The target is bacterial holo-[acyl-carrier-protein] synthase.

Target sequence: MIEGIGIDIVEVERFKGAIERRGEGFLKRLFTDREILYARGKRRPEVHLAARFAAKVCVIKAFGSPLRFREVEILNEASGRPVVFAKALDKDFRISISITHDGGLAVAEALIERL

Starting nanobody, numbered sequentially along the chain: QVQLVESGGGSVQAGGSLRLSCAASGNVNIVMTMGWFRQAPGKEREGVAALGTPLGDDYYADSVKGRFTVSLDNAKNTVYLQMNSLKPEDTALYYCAAARSSLGYALLLPENVDYWGQGTQVTVSA

The two are predicted to dock like this:
Amino acid sequence: MIEGIGIDIVEVERFKGAIERRGEGFLKRLFTDREILYARGKRRPEVHLAARFAAKVCVIKAFGSPLRFREVEILNEASGRPVVFAKALDKDFRISISITHDGGLAVAEALIERL
Amino acid sequence: QVQLVESGGGSVQAGGSLRLSCAASGNVNIVMTMGWFRQAPGKEREGVAALGTPLGDDYYADSVKGRFTVSLDNAKNTVYLQMNSLKPEDTALYYCAAARSSLGYALLLPENVDYWGQGTQVTVSA
């Protein structure tokens, strides 16, 4: 049964500007250390972080109950496939996400199903 | 359900200042943008200022740039509108607005608003 769906769009340069203005402490309030480490290994870390931000927003909107940004962790399998970790949801829900970026935008969607 | 409760409206002479407050309650974690609209008698409702709640970026209508400032108290889920150098043409009913979209600029358009407050009157006399 579908619990919820979320979609969101983030402008990468807007996101980059906000992180630069507010600094490392703010970045760590949004992302886990693993997420930051993953993004920093990429040519354009801001694109990967903006995409994760959009995906986290989608999960939060789809679930509808209190979740903090760090409580939704988005990592990649070796295949490159995104995987969502959220302890509050892991036993009762299945979370599916899709992420794309192009033209200075990051777009994400999330579907949450009750098991 | 998100509820928005405005306060801080009133009367002031031209050149004065007012600060509006809007407290959000309910399922506030889905609110990604908050902001302010206004409607003067005989005119359409227009966007004034907007703020992305997670990122803190702000946007303003040209008519208020440099005079109005939007800000957020994350702990209280409260957005403020500081209104300085007020003019008689700023007289309007001011509405708090919230949206689930993280595109802060988009909140300046009323069709993108998901939740409205009841409005608070601001009157600026010459």

All structures and binding outcomes here are computed predictions, not experimental measurements.

## Serine 101 in CDR3

The first change is S101->T, at a binder serine that only grazes the target's D8. It likely disfavors complex formation, so the starting design remains the current lead. The variant cannot be placed reliably on the target. Threonine's extra methyl group may crowd the loop, but there are no contacts to confirm that.

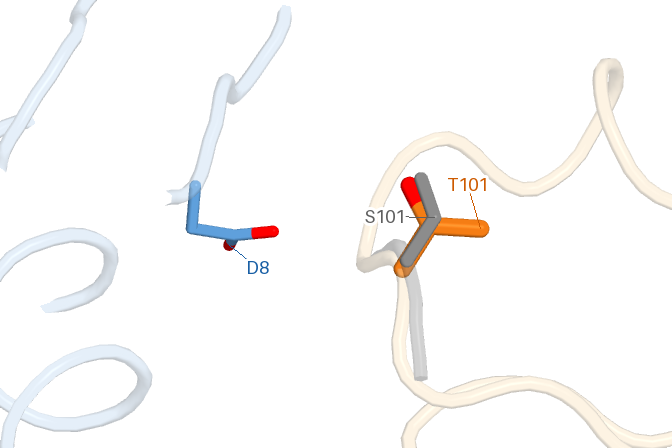
S101->T beside target D8, with the old side chain in gray, the new one in orange and the target in blue. These views use one predicted model apiece and draw its polar contacts as dashes; a bond that most other predictions lack is treated as absent in the text.

## Two positions in CDR1

This variant combines N27->D and I30->L. Both original residues meet the target's G64: N27 hydrogen bonds to its backbone, and I30 rests against it. In the prediction, the pair appears to compromise binding severely and is dropped. No dependable binding geometry emerges, and either the new charge or the altered branching could be responsible.

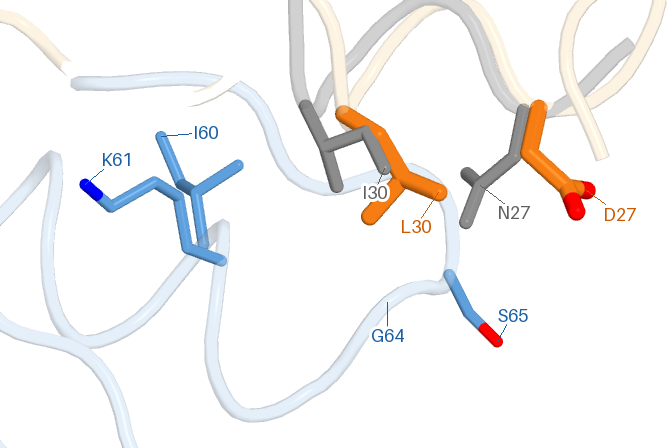
N27->D and I30->L overlaid on the earlier design's pose, near target I60, K61, G64 and S65.

## Aspartate 57 and leucine 103

Next come D57->N and L103->V. The binder's D57 forms a salt bridge with target R14, while L103 leans on target I9. The predicted effect on binding is a large reduction, and the lead stands. The complex is too uncertain to read. Losing the charge that pairs with R14 is a plausible cause, though the shorter side chain at 103 may also matter.

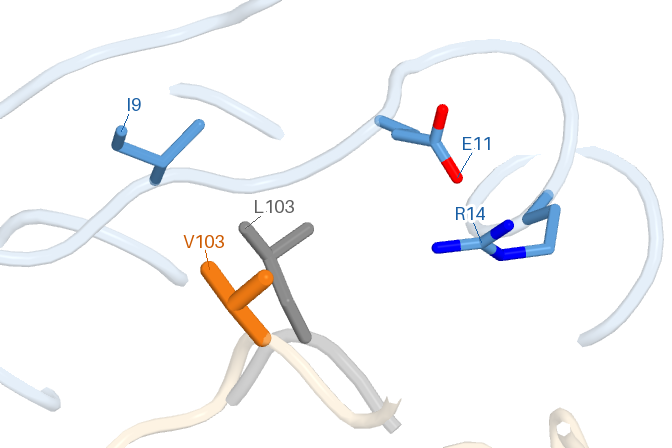
L103->V with target I9, E11 and R14.

## Proline 54 in CDR2

P54->V replaces a proline that sits against the target's F53 and F69. This change greatly strengthens modelled binding, and the variant becomes the current lead. Valine keeps both aromatic contacts and adds a backbone hydrogen bond to target R22. Removing the proline ring probably frees the backbone to make that bond, while the side chain stays nonpolar enough to suit the phenylalanines.

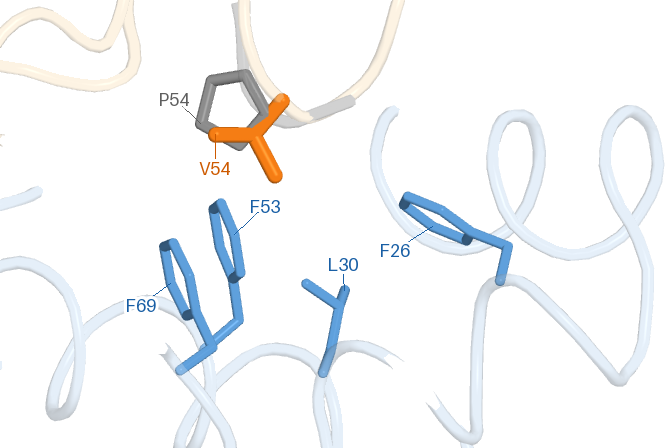
P54->V among target F26, L30, F53 and F69.

## Serine 102 in CDR3

S102->G removes the side chain from a residue that hydrogen bonds to target D8 and R14 through its backbone, and to D8 and the backbone of I9 through its hydroxyl. It also touches target F53. The change is predicted to make the nanobody bind far worse and is discarded.

Glycine keeps only the backbone bond to D8. Its neighbors lose hydrogen bonds too: S101 to target K61, and L103 to target R14. The hydroxyl seems to anchor this whole stretch of the loop, which a flexible glycine may loosen further.

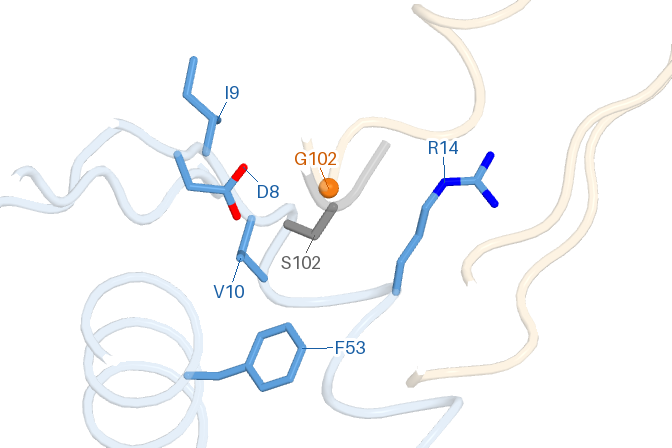
S102->G with target D8, I9, V10, R14 and F53.

## Valine 54 in CDR2

V54->Q puts a longer, polar residue where valine meets target F53 and F69 and bonds to R22 through its backbone. Predicted recognition of the target is poorer in this variant, so valine stays. Glutamine retains those contacts and even adds hydrogen bonds to target R29, so the contacts alone don't explain the result. Burying an amide among aromatic rings may cost more than the new bonds repay.

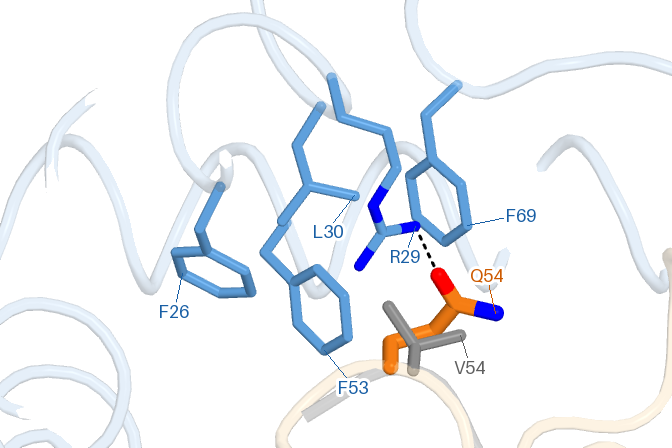
V54->Q with target F26, R29, L30, F53 and F69.

## Methionine 32 and aspartate 57

M32->A trims a side chain that touches the target's V57, I60 and F69, while D57->R reverses the binder charge paired with target R14. Together they likely disfavor complex formation strongly, and neither is kept. The variant finds no trustworthy position on the target. An emptied hydrophobic contact and repulsion between arginines are both reasonable suspects.

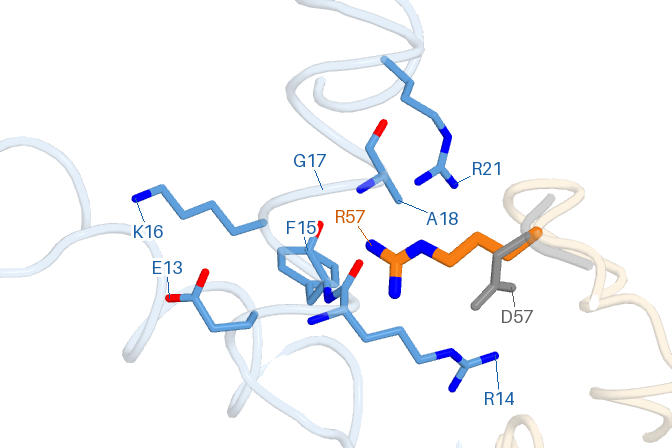
D57->R overlaid on the earlier design's pose, near target R14, A18 and R21.

## Methionine 32 and leucine 103

Here M32->F comes with L103->N. The methionine lies against target V57, I60 and F69, and the leucine's backbone bonds to target R14. As modelled, the pair appears to boost binding, and both changes enter the lead.

F32 touches the same hydrophobic residues, while N103 only brushes target I9. Elsewhere, the binder's R100 gains a backbone bond to target K61, and its L55, Y59 and S101 lose hydrogen bonds. The rigid ring may fill the patch better than methionine does, but neither change is tested alone.

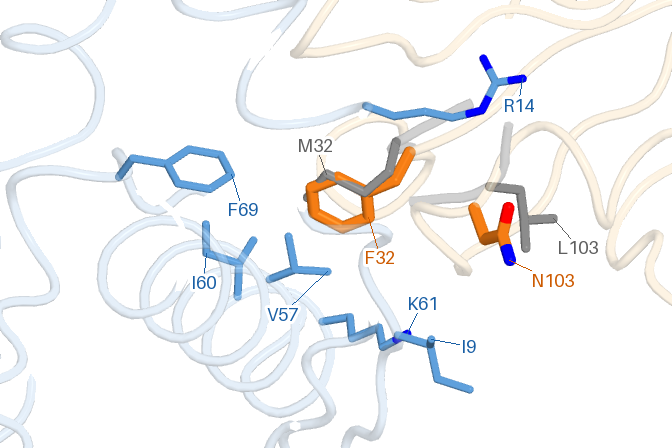
M32->F and L103->N with target I9, R14, V57, I60, K61 and F69.

## Aspartate 58 in CDR2

D58->T alters a residue in only marginal contact with target R14. Judged against the current lead, the computed effect on binding is about neutral, and D58 stays. Threonine makes no lasting contact, while the binder's Y59 recovers its hydrogen bond to R14. The charge at 58 probably contributes little.

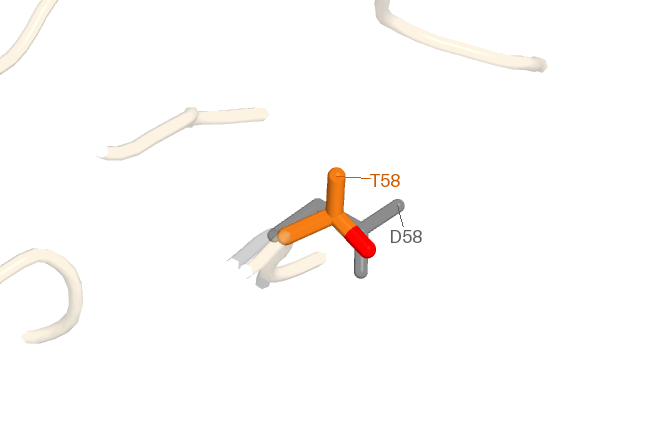
D58->T, with no target residue near enough to draw.

## Alanine 106 in CDR3

A106->L enlarges a residue that has no consistent contact with the target. The change leaves predicted binding about as it is and is not adopted. Leucine doesn't engage the target either, which likely explains why the extra bulk makes no difference.

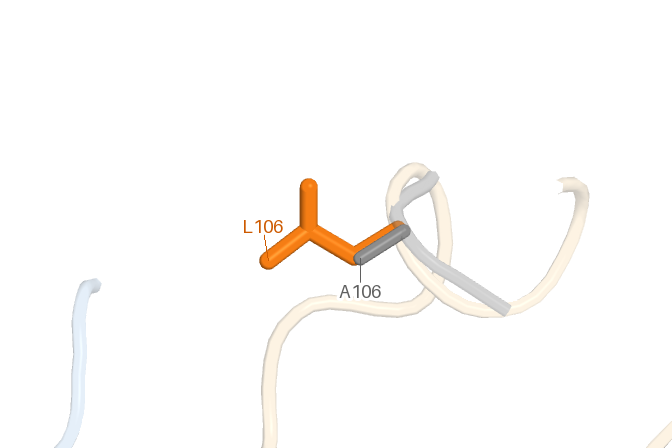
A106->L, with no target residue within drawing range.

## Tyrosine 105 and alanine 106

This variant pairs Y105->R with A106->L, at positions where neither old residue reliably touches the target. The changes are expected to make the nanobody bind better, and both join the lead.

R105 forms a salt bridge with target E11, although it also comes near the positive R14. L106 still contacts nothing on the target. Since A106->L was neutral alone, the arginine is the likely source of the gain, with attraction to E11 apparently outweighing any repulsion.

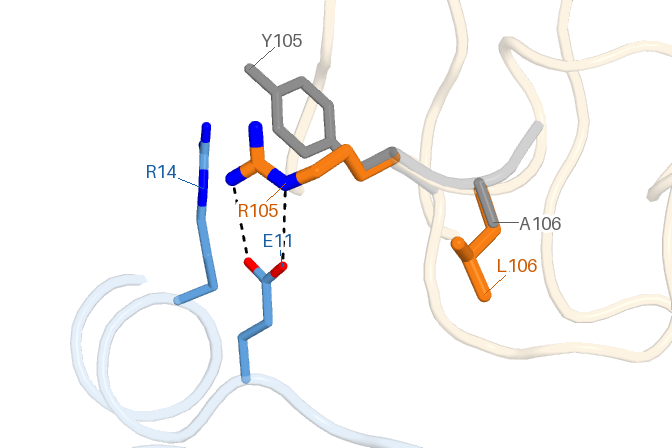
Y105->R and A106->L with target E11 and R14.

## Isoleucine 30 and arginine 105

I30->F enlarges a residue nestled against target K61 and G64, and R105->Y returns tyrosine to the position paired with target E11. Modelled recognition of the target is poorer, so the lead is unchanged.

F30 shifts its contacts to target I60, G64 and S65, and Y105 hardly reaches E11. Losing the salt bridge would fit the previous result, so the effect of the ring at 30 remains unclear.

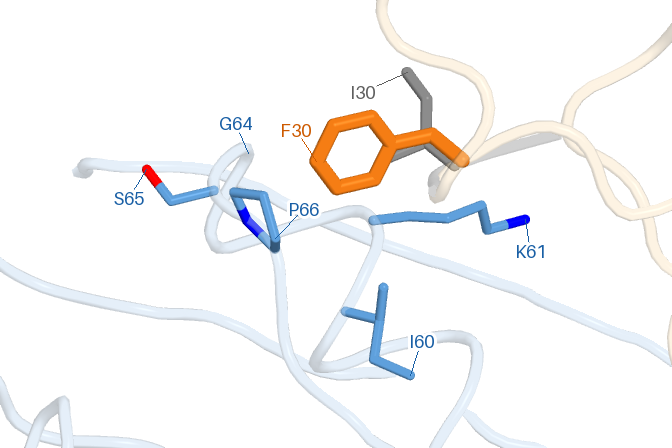
I30->F with target I60, K61, G64, S65 and P66.

## Valine 54 and serine 101

V54->I extends the residue that contacts target F53, F69 and R22, while S101->D adds charge where serine lightly touches target D8 and K61. The pair likely leaves complex formation about unaffected and is not carried forward.

I54 keeps valine's contacts and also reaches target L30. D101 gains a salt bridge to K61 but sits close to the negative D8. Attraction and repulsion may cancel, or the two changes may offset each other.

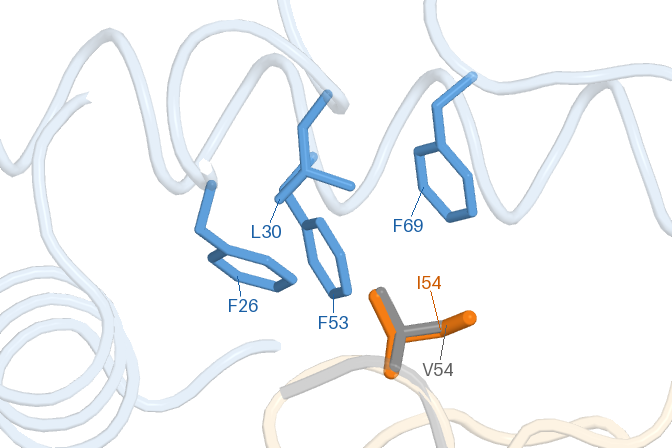
V54->I among target F26, L30, F53 and F69.

## Glycine 104 in CDR3

G104->V adds a side chain where glycine makes no regular contact with the target. In the prediction it appears to boost binding, and this variant takes over as the lead.

V104 settles against target R14, and the binder's D57 regains its salt bridge to that arginine. Contacts from Y59 to R14 and from S102 to target V57 fall away. Arginine has a nonpolar stem, and valine may steady it in a position that suits D57.

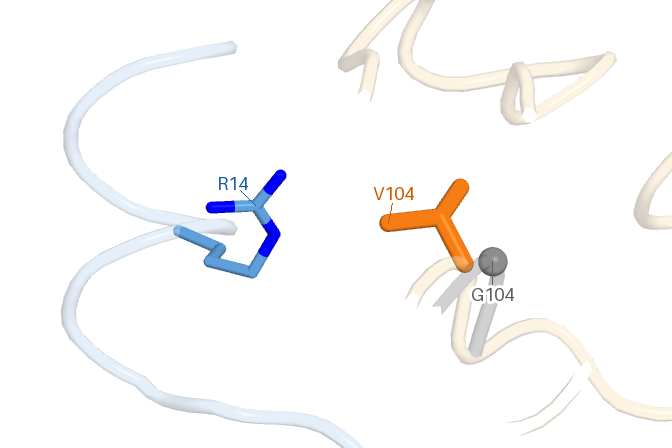
G104->V beside target R14.

## Leucine 55 and glycine 56

L55->W and G56->W place two large rings side by side. The leucine fits among target F15, A18, F26 and F53 and bonds to R22 through its backbone, while the glycine just skims R22. The changes weaken predicted binding and are set aside.

W55 keeps leucine's contacts and adds target R14, whereas W56 gains nothing. Meanwhile, the binder's V104 loses touch with R14, and its N29 loses a hydrogen bond to target G64. The bulk of either ring may nudge the nanobody out of place.

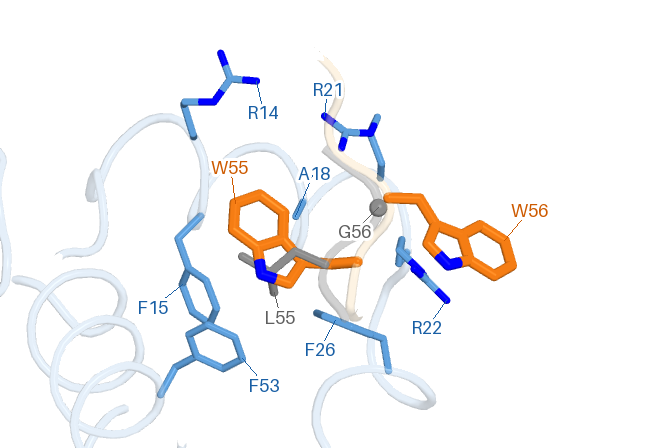
L55->W and G56->W with target R14, F15, A18, R21, R22, F26 and F53.

## Arginine 100 in CDR3

R100->D reverses the charge of a residue that lies along target K61 and bonds to it through the backbone. Predicted recognition of the target is essentially intact, and the lead keeps R100. Aspartate preserves both contacts and adds a salt bridge to K61. The contacts don't show why this brings no gain, though salt bridges exposed to water are often worth little.

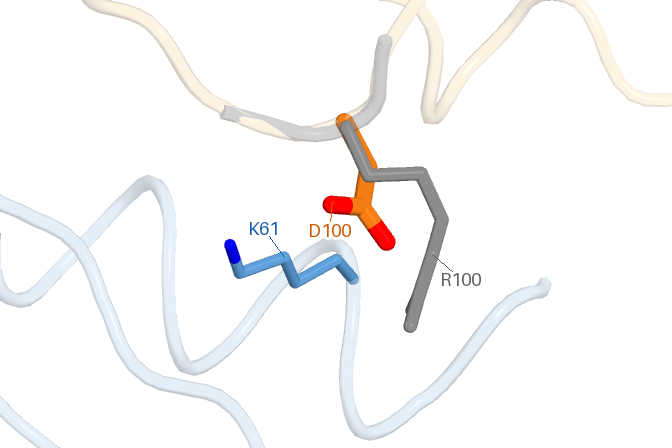
R100->D beside target K61.

## What the target wants

The best design carries M32->F, P54->V, L103->N, G104->V, Y105->R and A106->L. It is predicted to bind far better than the starting nanobody, and its interface is modelled with confidence.

Final sequence: QVQLVESGGGSVQAGGSLRLSCAASGNVNIVFTMGWFRQAPGKEREGVAALGTVLGDDYYADSVKGRFTVSLDNAKNTVYLQMNSLKPEDTALYYCAAARSSNVRLLLLPENVDYWGQGTQVTVSA

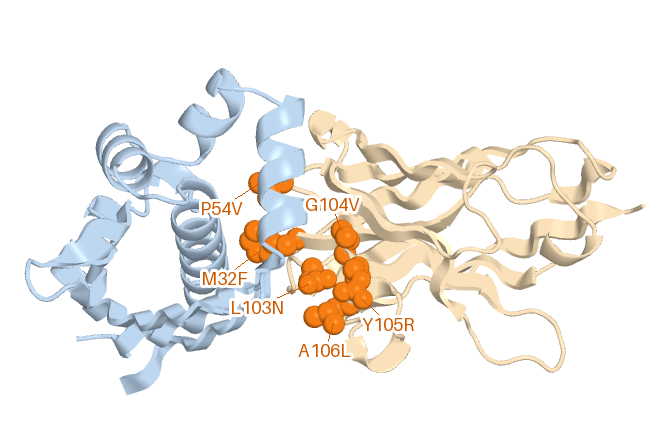
The final complex, with the target in pale blue, the binder in pale orange and side chains that differ from the start as orange spheres.

The predictions favor nonpolar side chains on the target's hydrophobic helical surfaces. At binder position 54, valine suits target F53 and F69 better than proline or glutamine does, and isoleucine seems tolerated. L55 covers target F15, A18, F26 and F53. F32 covers target V57, I60 and F69, although its benefit is seen only alongside L103->N.

Around that core, they favor well-placed polar groups: the S102 hydroxyl for target D8, a positive residue at 105 for target E11, and probably a negative one at 57 for target R14, supported by valine at 104. The binder's N27, N29 and I30 hold the target loop from G64 to P66.

The predictions argue against glycine at 102, threonine at 101 and paired tryptophans at 55 and 56. Every variant that replaces D57 or I30 also fares worse, though each carries a second change. The single changes tried at 58, 100 and 106 matter little, and an extra hydrogen bond or salt bridge does not by itself ensure better predicted binding.